Student: The target is a DUF3313 domain-containing protein from Vibrio, possibly just one domain of it: MLRSLLICTCILFFAGCSSHSMYNYYVEPVPITKGVTKYKLGTVKVNLTLGHGAIEGDETFASEEVLNQEFFDDIQKYMQEQGILAASENQESPTVDITIDYKRTFNIGGKALRKPEISHHVVVSQNGKKLADFGMSHYTTKYAYFEEAAVDFKILSFLWDEKDEPKDVDLASQLMIKELAGLGK

The starting design is this 66-residue minibinder: QSLEDLSPEERREEMRKLYAAILAYERQVRAAGAVASGELKEFYAGRLEKVINLRNDVRAWLEANQ

Modelled complex:
């Protein structure tokens, strides 16, 4: 019950973030045109925290370095799919830098997972000037409709594990880039 | 595996498979609870409640999406 309320709250906050957090009170996104502006992908930095129940010395789950590469690859993929990825040599495109705080959350016994707790922060800059600054804190992944039921079952039955964690990374990456693609007018 | 690419009938079939898997797990949890005692029995009772709730949700979806 409480987790369902938190997930719903994060979704409502996310929707609100798309209309509210796209504005940095101290920085306006002046040269960003929705549907036209493309971005160079800069730094993607993942800060991994292990939640309660982690088994000491267990190497089953992706390292921070592996998670970082997974996020980078998925973010780049979604930027390409949204048509907002600029060629690396493009000197006129702004750069996007992303910081992700990823808390791996363990199921009872520490051998399986629950959904991660994620915070992300996206900064768009060009020529030393910040153009946009947005993010979302302490949310978890929410899958669409019937997929969510399947994920809930796998978590409940201790089957959501290291092989499924890339799905959480993929969904979080998609969220970040949908918001990026929505910047501007 | 993106479920968003599935047709309505394919989505229904995946949910029927899920429903069957939940029913099978419910039987396992119920059986484990029947032979358990103490704190372990309470654990299985709590898990059984969660499994039944999920089964009901999936059933409701299937009934709404015939």
């Amino acid at each position: 019950m409480l987790r369902s309320l938190l997930i719903c709250t994060c979704i409502l906050f996310f929707a609100g973030c798309s209309s509210h957090s796209m504005y940095n009170y101290y920085v306006e996104p002046v040269p960003i045109t929705k549907g036209v502006t493309k971005y160079k992908l800069g730094t993607v930095k993942v800060n991994l925290t292990l939640g309660h129940g982690a088994i000491e010395g267990d190497e089953t789950f992706a390292s921070e370095e592996v998670l970082n590469q997974e996020f980078f690859d998925d973010i780049q993929k979604y930027m390409q799919e949204q048509g907002i990825l600029a060629a690396s040599e493009n000197q006129e495109s702004p750069t996007v830098d992303i910081t992700i705080d990823y808390k791996r959350t363990f199921n009872i016994g520490g051998k399986a997972l629950r959904k991660p707790e994620i915070s992300h922060h996206v900064v768009v800059s060009q020529n030393g000037k910040k153009l946009a600054d947005f993010g979302m804190s302490h949310y978890t992944t929410k899958y669409a409709y019937f997929e969510e039921a399947a994920v809930d079952f796998k978590i409940l039955s201790f089957l959501w594990d290291e092989k499924d964690e890339p799905k959480d990374v993929d969904l979080a990456s998609q969220l970040m880039i949908k918001e990026l693609a929505g910047l501007g007018k | 595996q993106s479920l968003e690419d599935l047709s309505p009938e394919e989505r229904r079939e995946e949910m029927r498979k899920l429903y069957a898997a939940i029913l099978a797990y419910e039987r396992q949890v119920r059986a484990a609870g029947a032979v358990a005692s103490g704190e372990l029995k309470e654990f299985y009772a709590g898990r059984l409640e969660k499994v039944i709730n999920l089964r009901n949700d999936v059933r409701a979806w299937l009934e709404a999406n015939q």

How does it sit on the target?

Tutor: All structures and outcomes here are computed, with each mutation's effect inferred from a predicted interface rather than measured. Two binder helices lie against a largely hydrophobic target helix. At one end, the binder's Leu3, Arg11, Met15 and Trp61 surround target Phe146. In the middle, its Leu18, Ala21, Ile22, Tyr25 and Leu54 gather around target Phe153. At the other end, its Arg47, Lys50 and Val51 meet target Leu156. We compare each design with the template, meaning the best design so far.

Student: Do Met15Ala and Gly38Glu together strengthen binding to the target?

Tutor: Yes, they strengthen predicted binding, and this becomes the template. Ala15, in the first helix, still touches target Phe146, while binder Arg11 eases off that ring and Leu18 loses target Ala149. Position 38, in the second helix, has no steady target contact either way. Alanine may leave the ring more room, or glutamate may steady the helix better than glycine; this design cannot separate them.

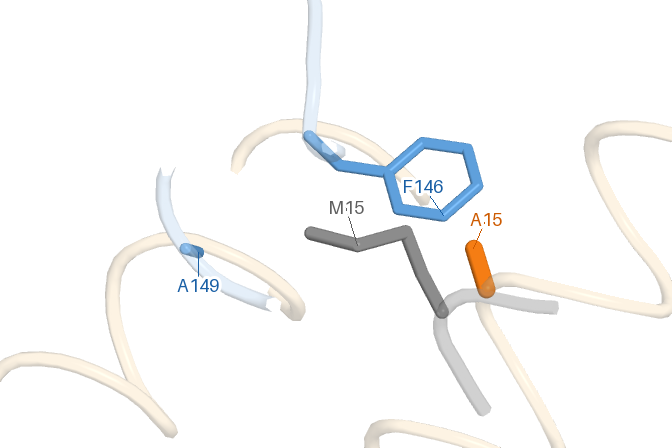
Met15Ala near target Phe146 and Ala149, with the old side chain gray, the new one orange and target residues blue. Dashes in these pictures mark polar contacts in a single prediction; some don't hold up in repeat predictions, and the text doesn't count them.

Student: Does Leu54Tyr weaken the interaction?

Tutor: Yes, the predicted interaction is far weaker, with no reliable binding pose. Leu54, in the second helix, fits against target Ala149, Asp152 and Phe153. That space probably cannot take a larger, rigid ring with a polar tip.

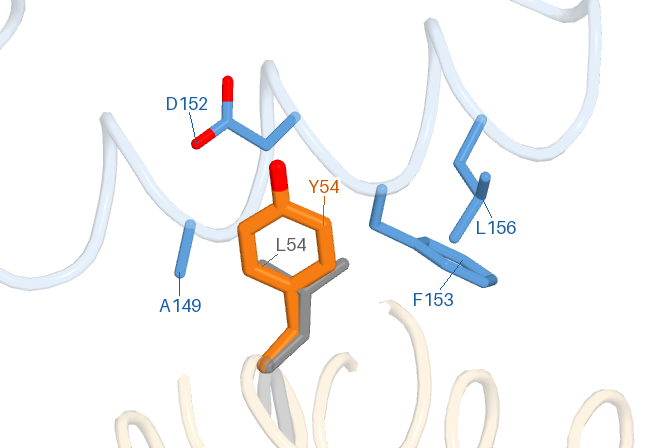
Leu54Tyr laid onto the template's pose, beside target Ala149, Asp152, Phe153 and Leu156.

Student: If the binder carried Glu14Asp and Leu18Lys, would binding get stronger?

Tutor: No, it is expected to weaken greatly, and the binder finds no convincing placement. In the template, Glu14 only grazes target Phe146, while Leu18 nestles among Phe146, Ala150 and Phe153. Burying a charge among those nonpolar residues is the likelier problem, though Asp14 may contribute.

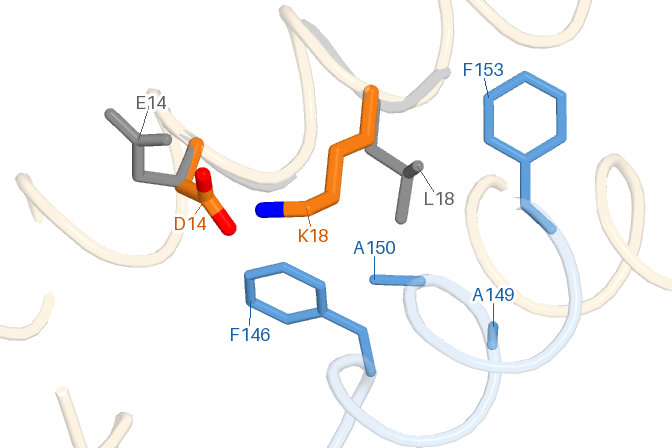
Leu18Lys and Glu14Asp laid onto the template's pose, near target Phe146, Ala149, Ala150 and Phe153.

Student: Does Leu18Trp strengthen binding?

Tutor: No, predicted binding gets far weaker, again without a dependable pose. Tryptophan is hydrophobic but much larger than leucine, so the gap between target Phe146 and Phe153 seems to demand the right shape as well.

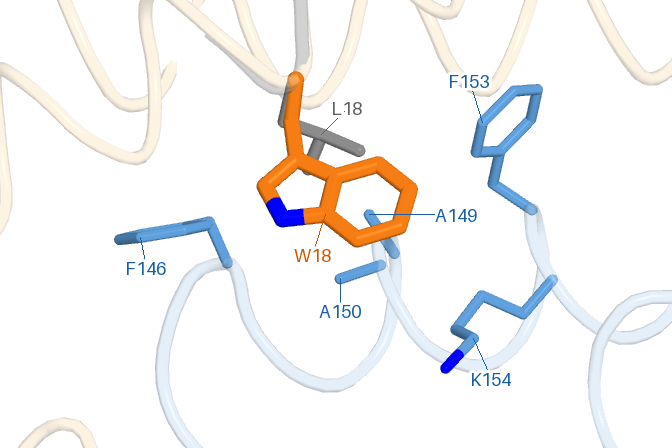
Leu18Trp laid onto the template's pose, near target Phe146, Ala149, Ala150, Phe153 and Lys154.

Student: Do Arg11Ile and Glu14Arg weaken the interaction?

Tutor: Yes, they weaken the modelled interaction. Both first-helix positions go from brushing target Phe146 to resting against it, so the contacts don't explain the loss. More contact is not automatically better.

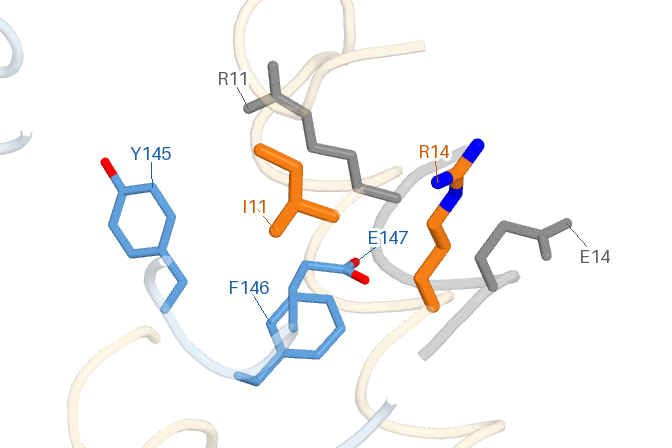
Glu14Arg and Arg11Ile near target Tyr145, Phe146 and Glu147.

Student: If the binder carried Arg47Gln, would binding get stronger?

Tutor: Yes, it is predicted to get stronger, and this is the new template. Arg47 hydrogen-bonds to the backbone of target Leu156 and leans on Leu156 and Phe158. Gln47 keeps the bond but gives up the packing. Meanwhile binder Phe43 reaches target Phe158, and Leu18 regains Ala149. A shorter, neutral donor may let these hydrophobic surfaces settle together.

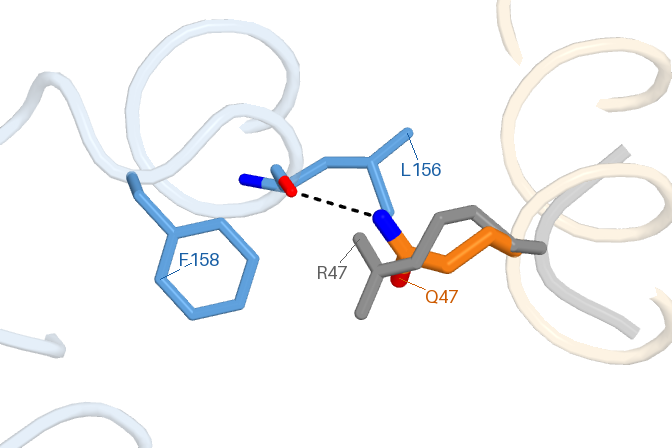
Arg47Gln beside target Leu156 and Phe158.

Student: Do Ala21Lys and Glu38Pro strengthen binding?

Tutor: No, predicted binding stays about the same, so the template stands. Lys21 touches target Phe153 as alanine does, and position 38 remains clear of the interface.

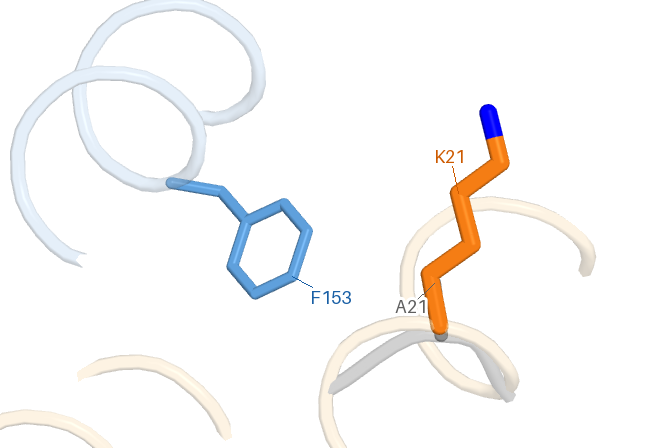
Ala21Lys beside target Phe153, with the template laid onto the new pose.

Student: Does Ala21Lys alone weaken the interaction?

Tutor: No, the computed interaction is essentially unaffected. Lysine's hydrocarbon stem can presumably lie against target Phe153 while its charge stays in water. This also suggests that Glu38Pro makes little difference.

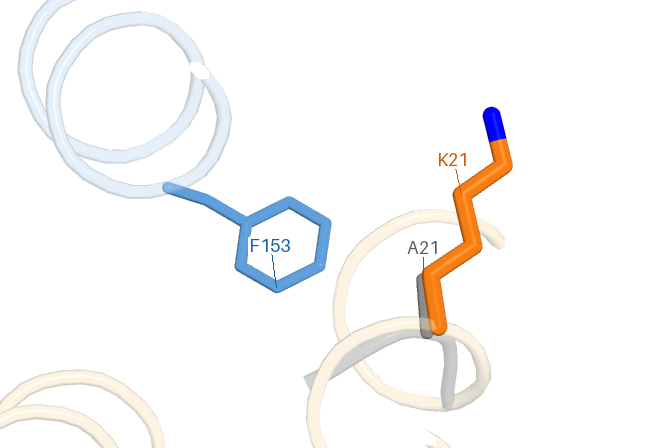
Ala21Lys beside target Phe153.

Student: If the binder carried Ala21Tyr, would binding get stronger?

Tutor: No, it is expected to weaken instead. Tyr21 still meets target Phe153, so no lost contact at that position accounts for it. Perhaps a broad, rigid ring fits awkwardly where a flexible lysine can bend away.

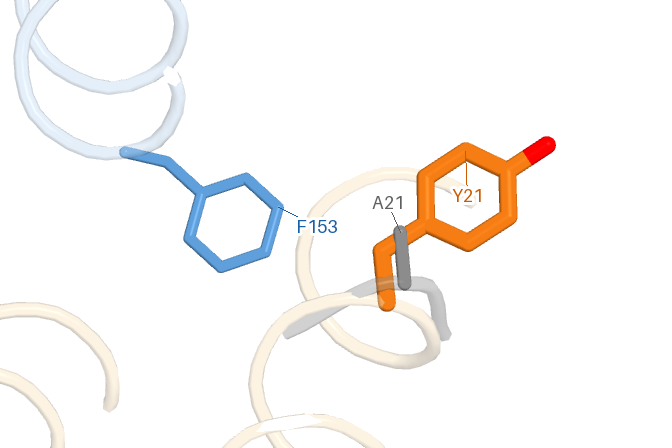
Ala21Tyr beside target Phe153.

Student: Do Leu3Tyr, Ala21Arg and Lys50Arg strengthen binding?

Tutor: No, modelled binding stays about the same. Tyr3, in the binder's opening loop, keeps target Phe146 and adds Glu147, which Leu3 does not reach in this template. Arg21 stays on target Phe153 and Arg50 on Leu156. These positions seem to have room for such swaps, though opposing effects could cancel.

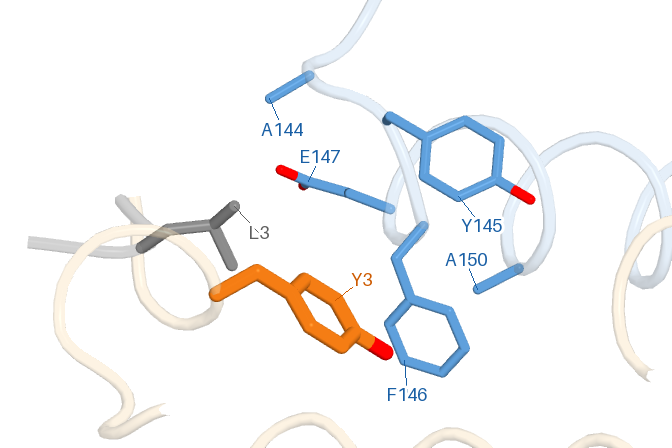
Leu3Tyr near target Tyr145, Phe146, Glu147 and Ala150.

Student: Do Gln1Arg, Tyr25His and Trp61Leu weaken the interaction?

Tutor: Yes, they weaken the predicted interaction. Position 1 has no lasting target contact before or after. Tyr25 spans target Phe153, Leu156 and Ser157, whereas His25 loses Leu156. Leu61 still touches target Phe146, but with a smaller side chain than tryptophan. Either reduction in hydrophobic cover could be responsible.

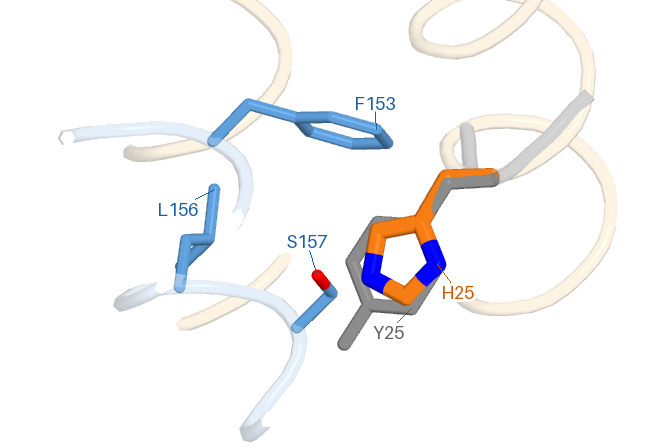
Tyr25His near target Phe153, Leu156 and Ser157.

Student: If the binder carried Arg11Thr and Leu18Tyr, would binding get stronger?

Tutor: No, it is predicted to become far weaker, with no trustworthy pose. Arg11 only skims target Phe146, but Leu18 lies against Phe146, Ala149, Ala150 and Phe153. Given the tryptophan result, crowding at position 18 is my main suspect, although Thr11 is not tested alone.

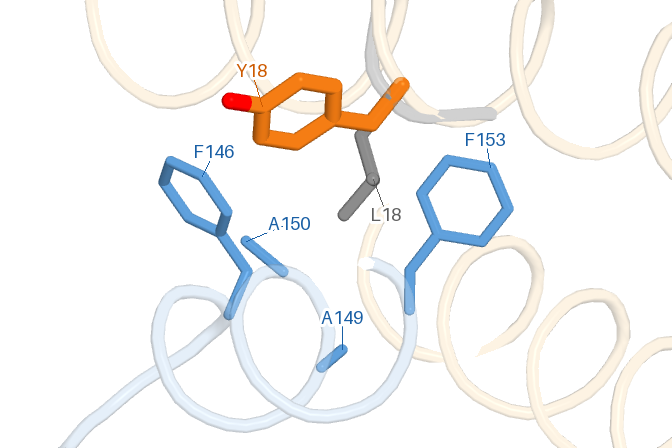
Leu18Tyr laid onto the template's pose, near target Phe146, Ala149, Ala150 and Phe153.

Student: Does Ala21Asn strengthen binding?

Tutor: No, computed binding stays about the same. Asn21 keeps the contact with target Phe153. Its tolerance of a small polar group fits a partly exposed position at the interface's edge.

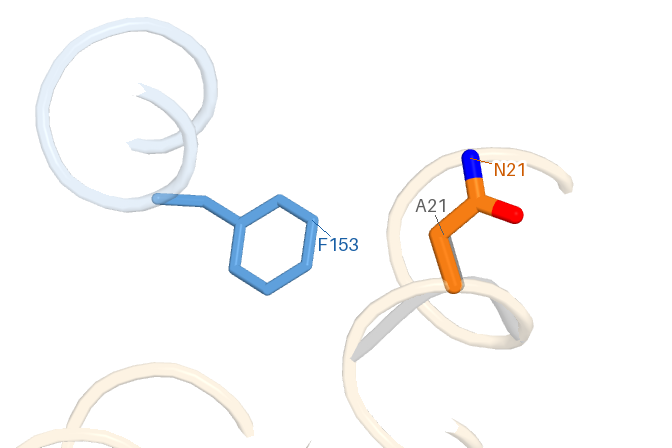
Ala21Asn beside target Phe153.

Student: Do Ala21Lys, Gly46Asp and Val51Asp weaken the interaction?

Tutor: No, the predicted interaction tightens, and all three enter the template. Lys21 stays on target Phe153, and position 46 has no steady target contact either way. Val51 rests on target Leu156, whereas Asp51 only brushes it and Phe153; binder Gln47 now settles against Leu156. Since Ala21Lys alone changes little, the gain probably involves one or both aspartates, perhaps by adjusting how the second helix lies.

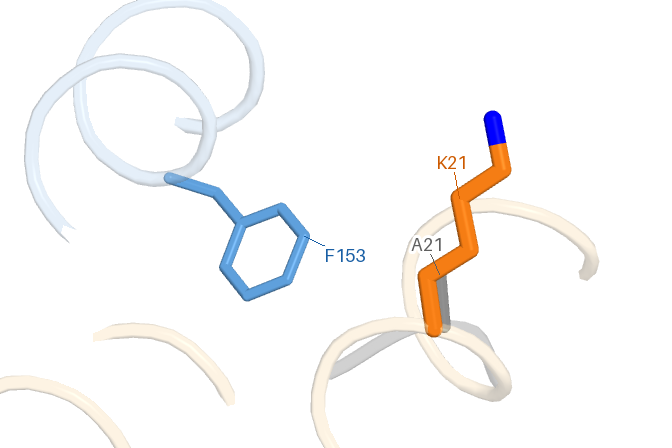
Ala21Lys beside target Phe153.

Student: If the binder carried Leu3His and Tyr25Trp, would binding get stronger?

Tutor: No, it is expected to weaken sharply, and the binder takes a different pose. In the template, Leu3 meets target Phe146 and Glu147, but His3 holds no steady contact. Position 25 leaves target Phe153, Leu156 and Ser157 for Tyr145 and Phe146, at the helix's other end. Tryptophan may not fit tyrosine's place, or histidine may loosen the loop's grip.

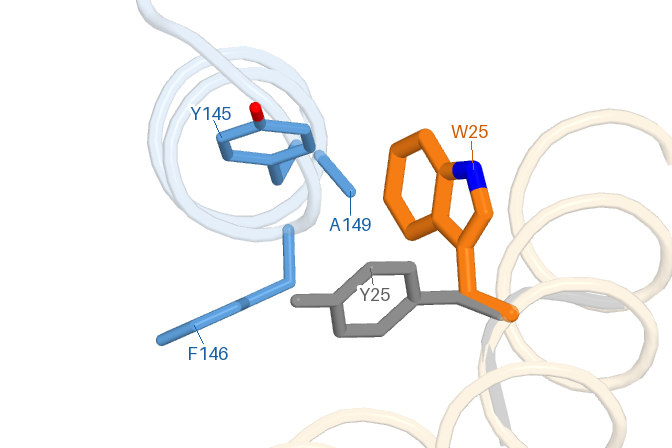
Tyr25Trp near target Tyr145, Phe146 and Ala149, with the template laid onto the new pose.

Student: Does Trp61Asp strengthen binding?

Tutor: No, predicted binding gets far weaker, and no pose is credible. Trp61, late in the second helix, covers target Tyr145 and Phe146. Aspartate would remove that cover and put a charge beside the rings. The milder loss in the design with Leu61 is consistent with a need for hydrophobic surface here.

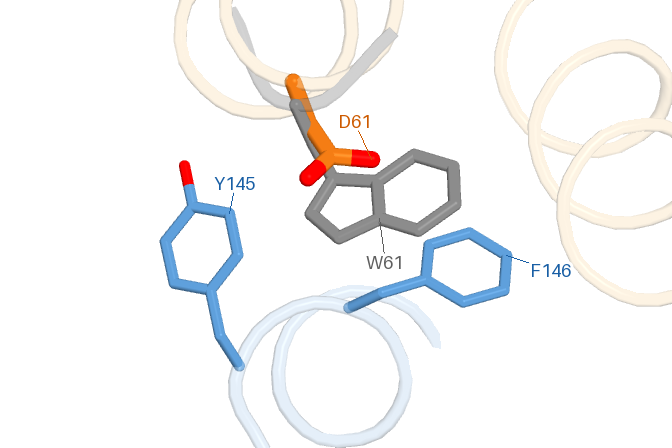
Trp61Asp laid onto the template's pose, beside target Tyr145 and Phe146.

Student: Which design is best overall?

Tutor: The one carrying Met15Ala, Ala21Lys, Gly38Glu, Gly46Asp, Arg47Gln and Val51Asp: QSLEDLSPEERREEARKLYAKILAYERQVRAAGAVASEELKEFYADQLEKDINLRNDVRAWLEANQ

Its predicted binding is far better than the starting design's, and its interface is modelled with confidence. Binder Phe43 now lies against the target's loop residues Ile108 and Phe158, and binder Asp57 forms a backbone hydrogen bond with target Tyr145.

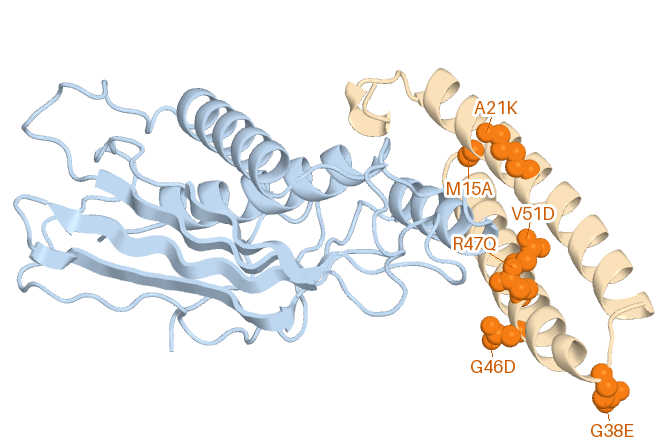
The final complex, with the target pale blue, the binder pale orange and side chains that differ from the start as orange spheres.

Student: So what does this target want from a binder?

Tutor: The predictions favor a close hydrophobic fit along the target helix, especially around Phe146 and Phe153. On the binder, that means leucine at 18 and 54 and tryptophan at 61, with Ile22 and Tyr25 alongside, although the evidence for Tyr25 comes from combined mutations and Ile22 is never varied. At 47, they favor glutamine over arginine for the hydrogen bond to target Leu156's backbone. Position 21 accepts small or flexible side chains, including charged ones, and the best design has aspartate at 46 and 51.

They argue against large rings at 18 or 54, tyrosine at 21, aspartate at 61 and probably a charge at 18. Extra contact with target Phe146 is no guarantee of better predicted binding.